Side chain by side chain: a minibinder for an acyl-CoA dehydrogenase/oxidase domain protein

Our target is an acyl-CoA dehydrogenase/oxidase C-terminal domain-containing protein from Actinomycetota, possibly a single domain of it: MEGQGLTASQGTASQGTAPQGTGIAAAAWEGALASGRLALAHELSGASRTMLRLACEHAVTRVQFGSPIGAFQAVRHRLAESLVAVESTEAAAGAAIEEGGEVSALAAGMAKALAGRNARTVARHCQQVLAGVGFTDEHDFHRYFRRVLTLDGLLGDSRTLTRELGERLLRDRRLPPPPPL

Our starting design is a minibinder of 71 residues: GLFSKYLKSAKDKESFLRLLGSSNGFKEVLKDLAEILLENPETANPEEVEDFKRFLRAFEDPELIRYANLL

A model of the two together, with the target as the first chain:
């Protein structure tokens, strides 16, 4: 109930004490950071899923040695690992929303850390499947590759997020410092 | 604690554990967290450590169980 006029206990001018703005501001910042990290995890997963689709399309159309390259075990392995990376990221992100709709700061941080690592893995595997085609301006793959690198660097990379999570588990329960800009 | 809440928020606990347990990236995050706790045993919160150990064991992964036993 943010609306000042909506609260039944709205003490008008008679409160004599300042609101606890630092506590409220810190909680609002933590919530916004968690929501942003969760959004980035979904963006990274989306870019990864697109890269996987492009690689799969290439694998069923590109013929070498008389067969589409998707028939070769090495290609299938890369695509399968990419699928696990995409789906595990979505599962981690989905679990970040608690009952009642709140975003868990711990789970959002874990989802973002995983999303960045997994998106880079997907990018590498799909690049190998696309080979030289993936480097050309005529193919969209490089756009998603660059997008992954950009998104991974926002609101904390995996090492920063892991450090923040570890500090949250120590007895000194102070909030971790903000990630570097 | 924090990790039991995380698992409880999963839509399908069994699928969550299988998918994330198969993810090398996720296991690396968990191992890095375990290393931080191992490097700070006197400051680690015992209640959260026990919660984390239960979470690690839930994956039924030998490497994660080894970390749970070290903690």

The site is mostly helical. One stretch of the target offers small side chains, S88, A91, A92 and A95, between the acidic E87 and E98. Another carries the hydrophobic L106, M110, A113 and L114, followed by R117. A third runs from T162 through G166 and L169 into a loop at L170 and R171. The binder meets this surface mainly with its first three helices and the loop that follows them. Throughout, residues numbered above 71 are the target's, and the rest are the binder's.

Nothing here is measured in a lab: every structure and every outcome is a computed prediction. We go through a ranked series of variants, comparing each step with the parent, meaning the best design so far.

Does V29L, in binder helix 3, favour binding or disfavour it? It favours it, by a large predicted margin. Valine rests against the target's R117, while leucine reaches A113 and L114. Elsewhere, binder L37 picks up L170 and binder D32 loses touch with T162. The likely reason for the gain is that a longer hydrocarbon side chain covers nonpolar surface that valine cannot reach. V29L is carried forward.

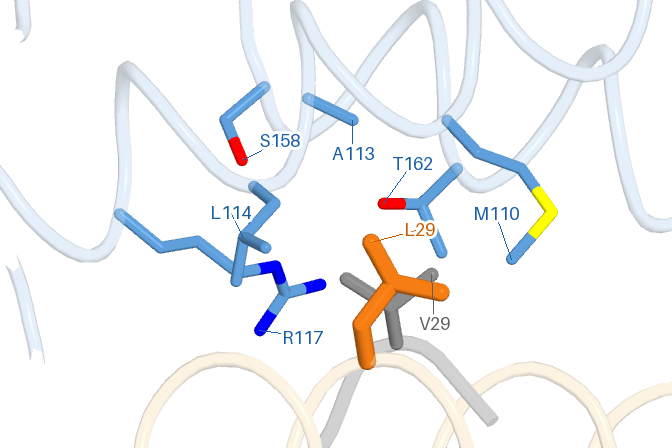
V29L near target A113, L114 and R117, with the old side chain in gray, the new one in orange and target residues in blue. The close-ups each come from a single predicted structure, whose polar contacts are dashed; only those that persist from model to model count as bonds in the text.

Frankly, is T43R, in the loop after helix 3, bad news for binding? No, good news: predicted binding rises. Threonine only grazes the target's L170 and D172. Arginine lies against L170 and forms a salt bridge with E167. Its long stem and its charged tip could each help, and this step does not separate them. T43R joins the parent.

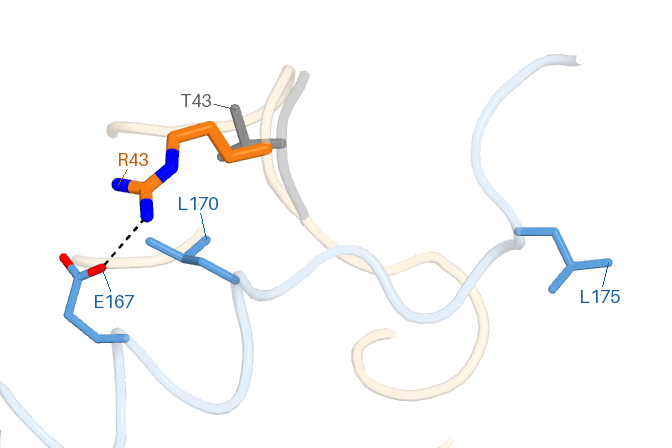
T43R with target E167, L170 and L175.

Can you tell me whether D32E, in helix 3, is better than the parent, worse, or the same? About the same, by prediction. Both acids pair with the target's R117, and the longer glutamate also touches T162. Meanwhile binder K5 loses a salt bridge to E98, and L29 loses a contact it has with R117 in this parent. Either acid seems able to serve the arginine, and D32 stays.

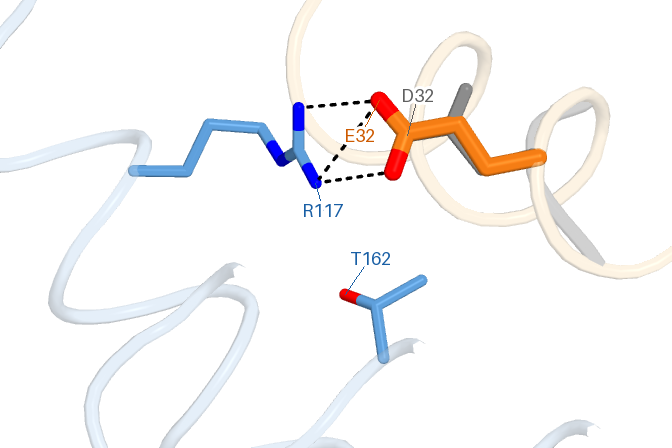
D32E with target R117 and T162.

Which better describes a variant with L19W in helix 2 and I36Q in helix 3, a stronger binder than the parent or a weaker one? A far weaker one, as modelled. In the parent, L19 lies on the target's E87 and S88, and I36 covers G166 and L170. The variant cannot be placed reliably on the target, so we have no new contacts to read. Tryptophan may be too bulky, or glutamine too polar for its patch, but we cannot assign the blame. Neither mutation is kept.

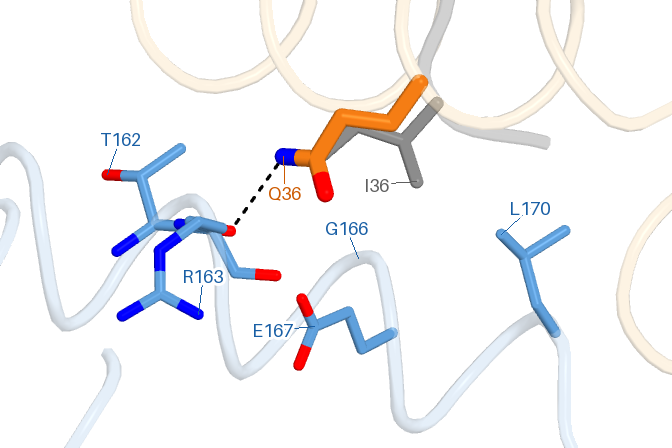
I36Q with target residues including G166, E167 and L170.

Does L20S, in helix 2, undermine what the parent already does well? Yes, predicted binding falls. Leucine sits against the target's S88, which serine scarcely reaches. Binder S23 also loses its hydrogen bond to S88, F16 comes off A95, and F26 comes off M110. This suggests that leucine's bulk helps seat the surrounding part of the binder. The parent keeps L20.

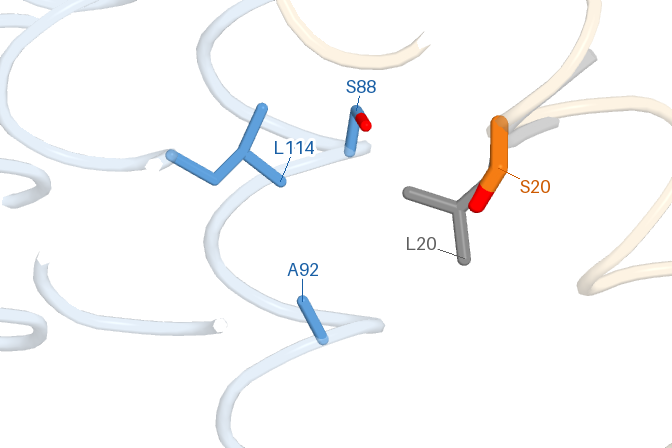
L20S with target S88, A92 and L114.

Do L33M and L37V, together in helix 3, favour binding or disfavour it? They favour it, the prediction says. Position 33 keeps the target's L165 and trades T162 for G166, while position 37 keeps L169 and gives up L170. Further off, binder F3 gains contact with L106, K5 with E98 and L20 with A92, although L29 leaves R117 and R43 loses its salt bridge to E167. A flexible methionine and a smaller valine a turn away may let the helix settle more comfortably, but neither can be credited alone. Both go into the parent.

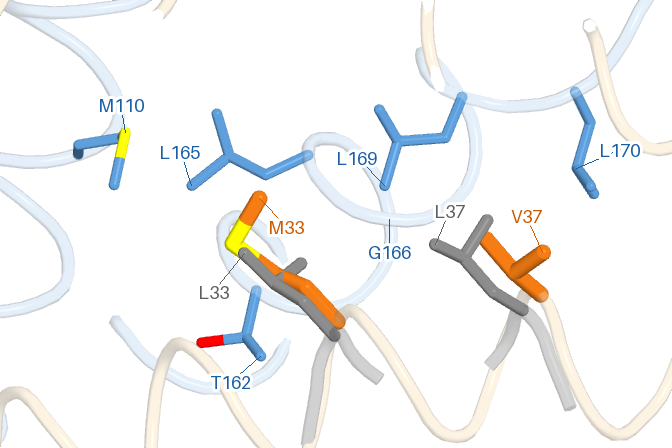
L33M and L37V with target residues including L165, G166, L169 and L170.

Is D32W in helix 3, paired with V49Y in helix 4, bad news for binding? Yes, predicted binding suffers badly. Tryptophan touches the target's T162 and R163 but cannot replace aspartate's salt bridge to R117. V49 just brushes L169, and tyrosine finds no lasting contact. Helix 1 suffers too: Y6 loses its hydrogen bond to the backbone of A92, F3 leaves L106, and K5 no longer packs against E98. The missing charge pair is a plausible cause, though either bulky ring could be disruptive. Both mutations are dropped.

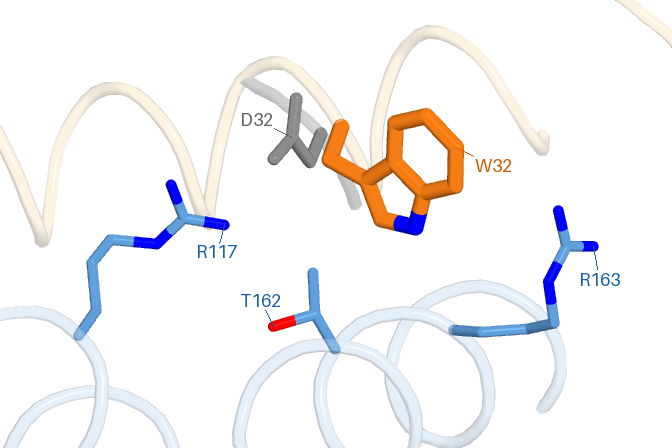
D32W with target R117, T162 and R163.

Is R43W better than the parent, worse, or the same? The same, near enough, in the computed ranking. Tryptophan keeps this loop position's contact with the target's L170 and its backbone hydrogen bond to R171, and adds R173 and L175. Binder L29 and M33 also reach M110. The added contacts bring no clear benefit, and what arginine and tryptophan share, enough size to cover L170, may be what matters. R43 remains.

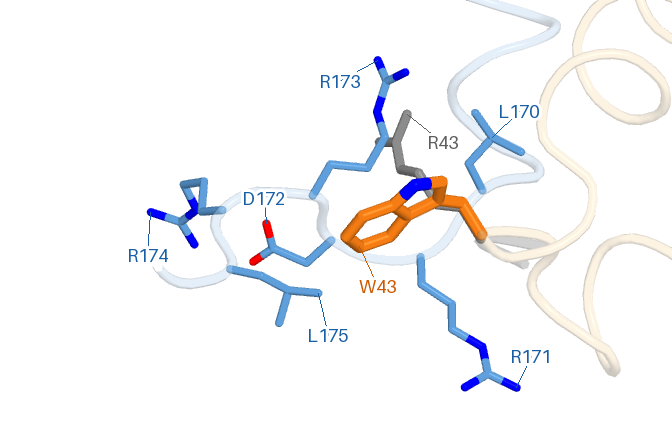
R43W with target residues L170 through L175.

Does K5R, in helix 1, give a stronger binder than the parent or a weaker one? Neither; it is predicted to bind about equally. Lysine both leans on the target's E98 and forms a salt bridge with it, and arginine retains the bridge. Either positive side chain appears adequate opposite this acid, so K5 stays.

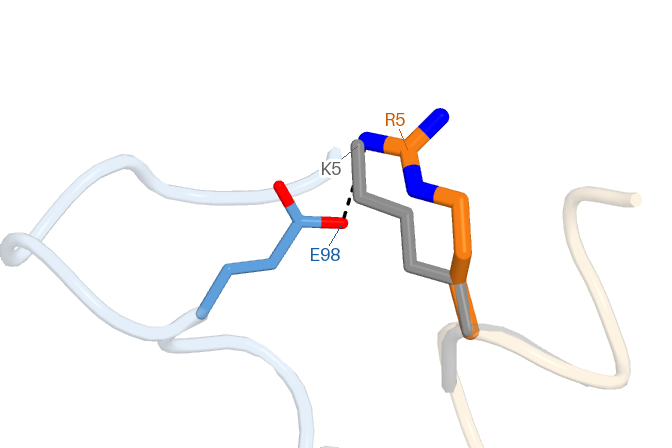
K5R with target E98.

Does L19E undermine the parent's hold on the target? No, it is expected to keep pace. Leucine contacts the target's E87 and S88, whereas glutamate settles by A91. You might expect trouble from an acid near E87, but perhaps this part of helix 2 is open enough for the charge to stay in water. The parent is unchanged.

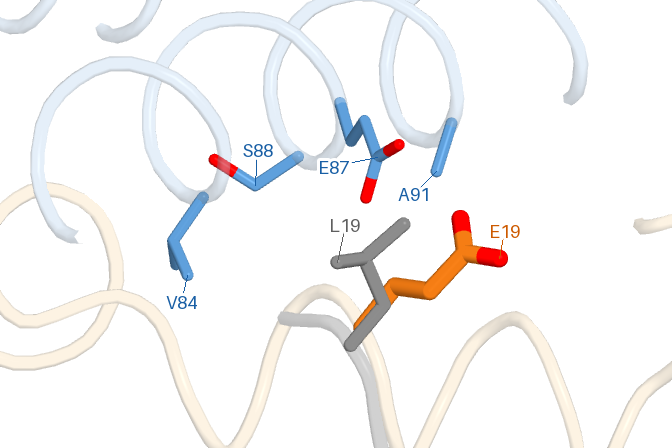
L19E with target V84, E87, S88 and A91.

Do L19V and I36V together favour binding or disfavour it? Neither, it seems from the prediction. V19 retains the target's E87 and S88 and adds A91. V36 retains G166 and E167 but lets go of R163. Packing is also lost between binder K5 and E98, F16 and A91, and L29 and A113, at no evident overall cost. The smaller pair is tolerated but not adopted.

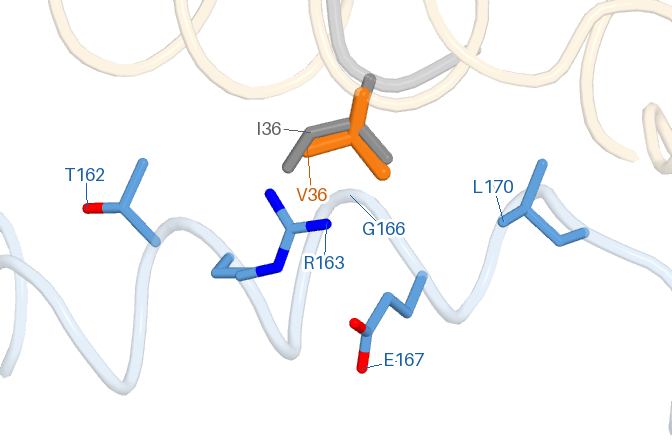
I36V, from the variant that also carries L19V, with target residues including R163, G166 and E167.

And is I36V on its own bad news? No, the predicted effect is neutral. Again valine holds the target's G166 and E167 without R163, and this time binder L29 gains L114. Glycine leaves the target's backbone exposed, and either branched hydrocarbon apparently covers it well enough. I36 stays.

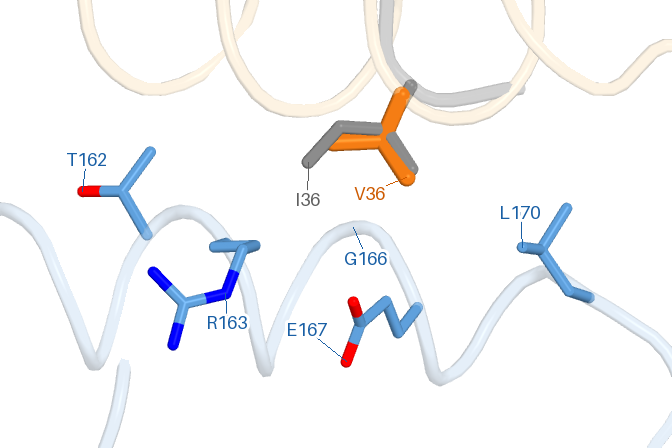
I36V alone, with target residues including R163, G166 and E167.

Would you call A44L in the loop, with F55W in helix 4, better than the parent, worse, or the same? Worse, as computed. Position 44 keeps its hydrogen bond to the target's R171, made through the binder's backbone. Tryptophan presses on M110, which phenylalanine hardly meets. Binder E28 gains R117 and L29 gains L114, but packing of F3 on L106, K5 on E98 and L20 on A92 disappears. Extra bulk may shift the binder, though we cannot say which mutation is responsible. Neither is retained.

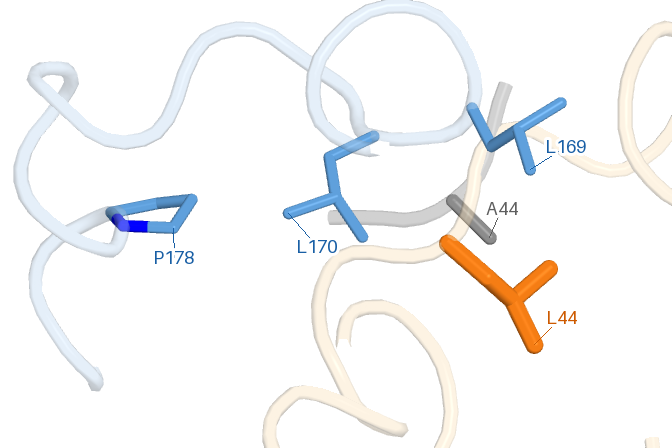
A44L with target L169, L170 and P178.

Which describes K53R, in helix 4, a stronger binder or a weaker one? Neither; its modelled binding is about equivalent. Lysine has no consistent contact with the target, nor does arginine, and the charge is preserved, so there is presumably little for the interface to notice. K53 remains.

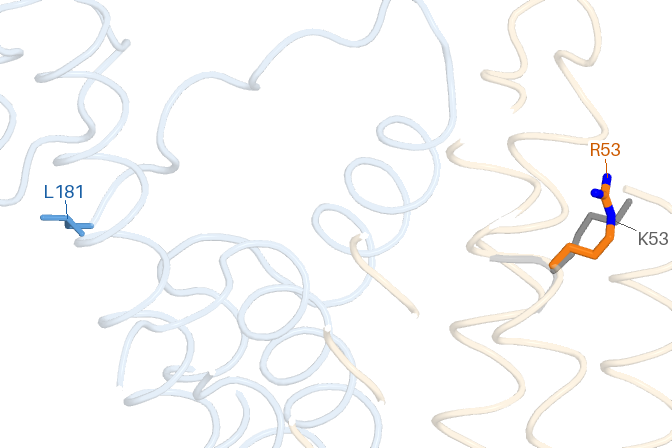
K53R with target L181.

Does P46Q, at the beginning of helix 4, undermine the parent? No, predicted binding holds level. Proline only skims the target's R171, and glutamine makes no stable contact. So marginal a touch appears dispensable. The parent keeps its proline.

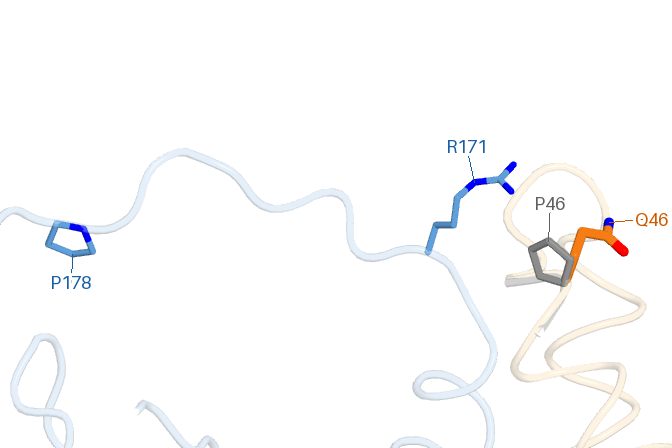
P46Q with target R171 and P178.

Does E42D, in the loop, favour binding or disfavour it? Neither, as far as the prediction shows. Glutamate is only just in contact with the target's R171, while aspartate forms a backbone hydrogen bond to it, and binder L29 gains M110. The contacts do not explain why these additions bring no advantage. E42 stays.

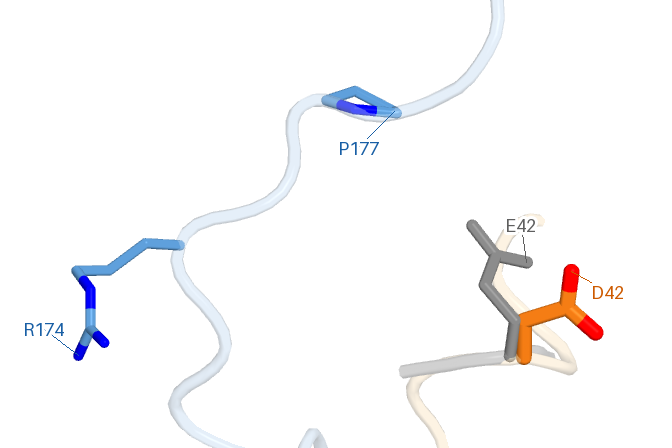
E42D with target R174 and P177.

Is E48D, in helix 4, bad news for binding? No, it is neutral news in the model. Both acids rest against the target's L169, so shortening the side chain seems to preserve what this position supplies. The mutation is not carried forward.

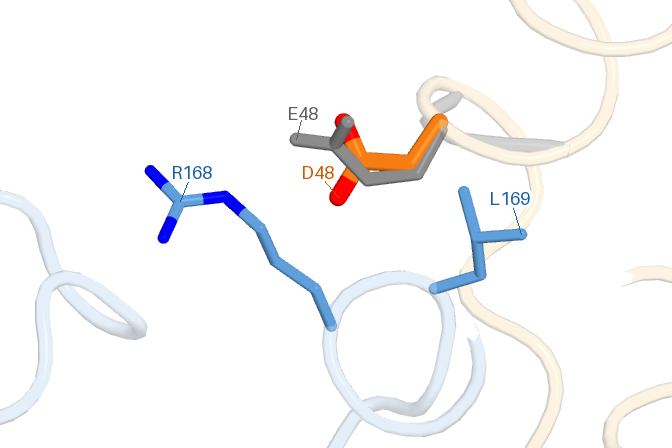
E48D with target R168 and L169.

Can you tell me whether S23E, in the loop after helix 2, with M33N in helix 3, is better, worse, or the same? Far worse, by prediction. In the parent, S23 hydrogen-bonds to the target's S88, and M33 nestles against L165 and G166. No trustworthy bound arrangement emerges for the variant. Glutamate may not fit where serine does, and asparagine may put a polar amide into a hydrophobic contact; either or both could account for the fall. The parent stands.

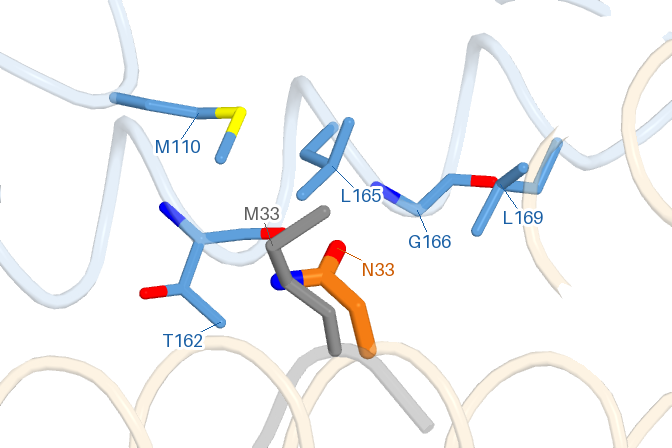
M33N with target residues including M110, L165 and G166.

The best design overall comes from the sixth step and carries V29L, L33M, L37V and T43R: GLFSKYLKSAKDKESFLRLLGSSNGFKELLKDMAEIVLENPERANPEEVEDFKRFLRAFEDPELIRYANLL

It is predicted to bind far better than the start, and its interface is modelled with confidence.

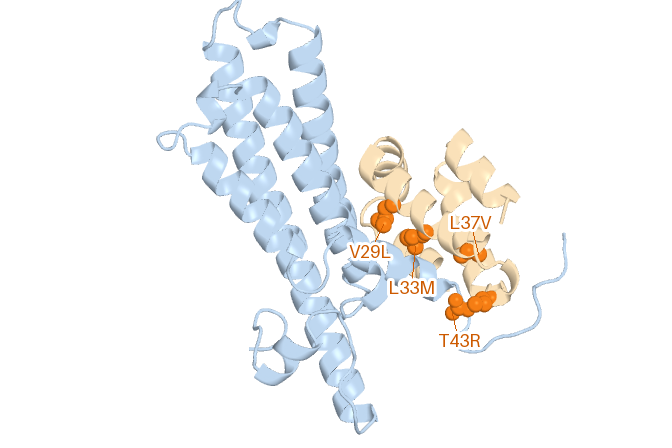
The whole final complex, with the target in pale blue, the binder in pale orange and side chains that differ from the start as orange spheres.

So what does this target want from a binder? The predictions favour a hydrophobic face on helix 3: leucine at 29 reaching the target's A113, methionine at 33 together with valine at 37 against L165, G166 and L169, and isoleucine or valine at 36 over G166. An acid of either length at 32 suits R117. In the following loop they favour a large side chain at 43, arginine or tryptophan, over L170, while the backbone of residues 43 to 45 hydrogen-bonds to L169 and R171.

Across the rest of the site, binder F3, Y6, F16 and F26, never varied here, lay aromatic rings on the surface around A95 and M110. Leucine is preferred to serine at 20, and lysine or arginine at 5 pairs with E98. Position 19 accepts leucine, valine or glutamate, and the swaps tried at 42, 46, 48 and 53 matter little.

Besides serine at 20, the predictions disfavour the paired mutations that put a polar amide at 33 or 36, replace the acid at 32 with a large ring, or add bulk at 44 and 55, though each of those warnings belongs to a pair and not to one residue. They favour side chains whose size and chemistry match the surface opposite, and an extra contact alone does not promise stronger predicted binding.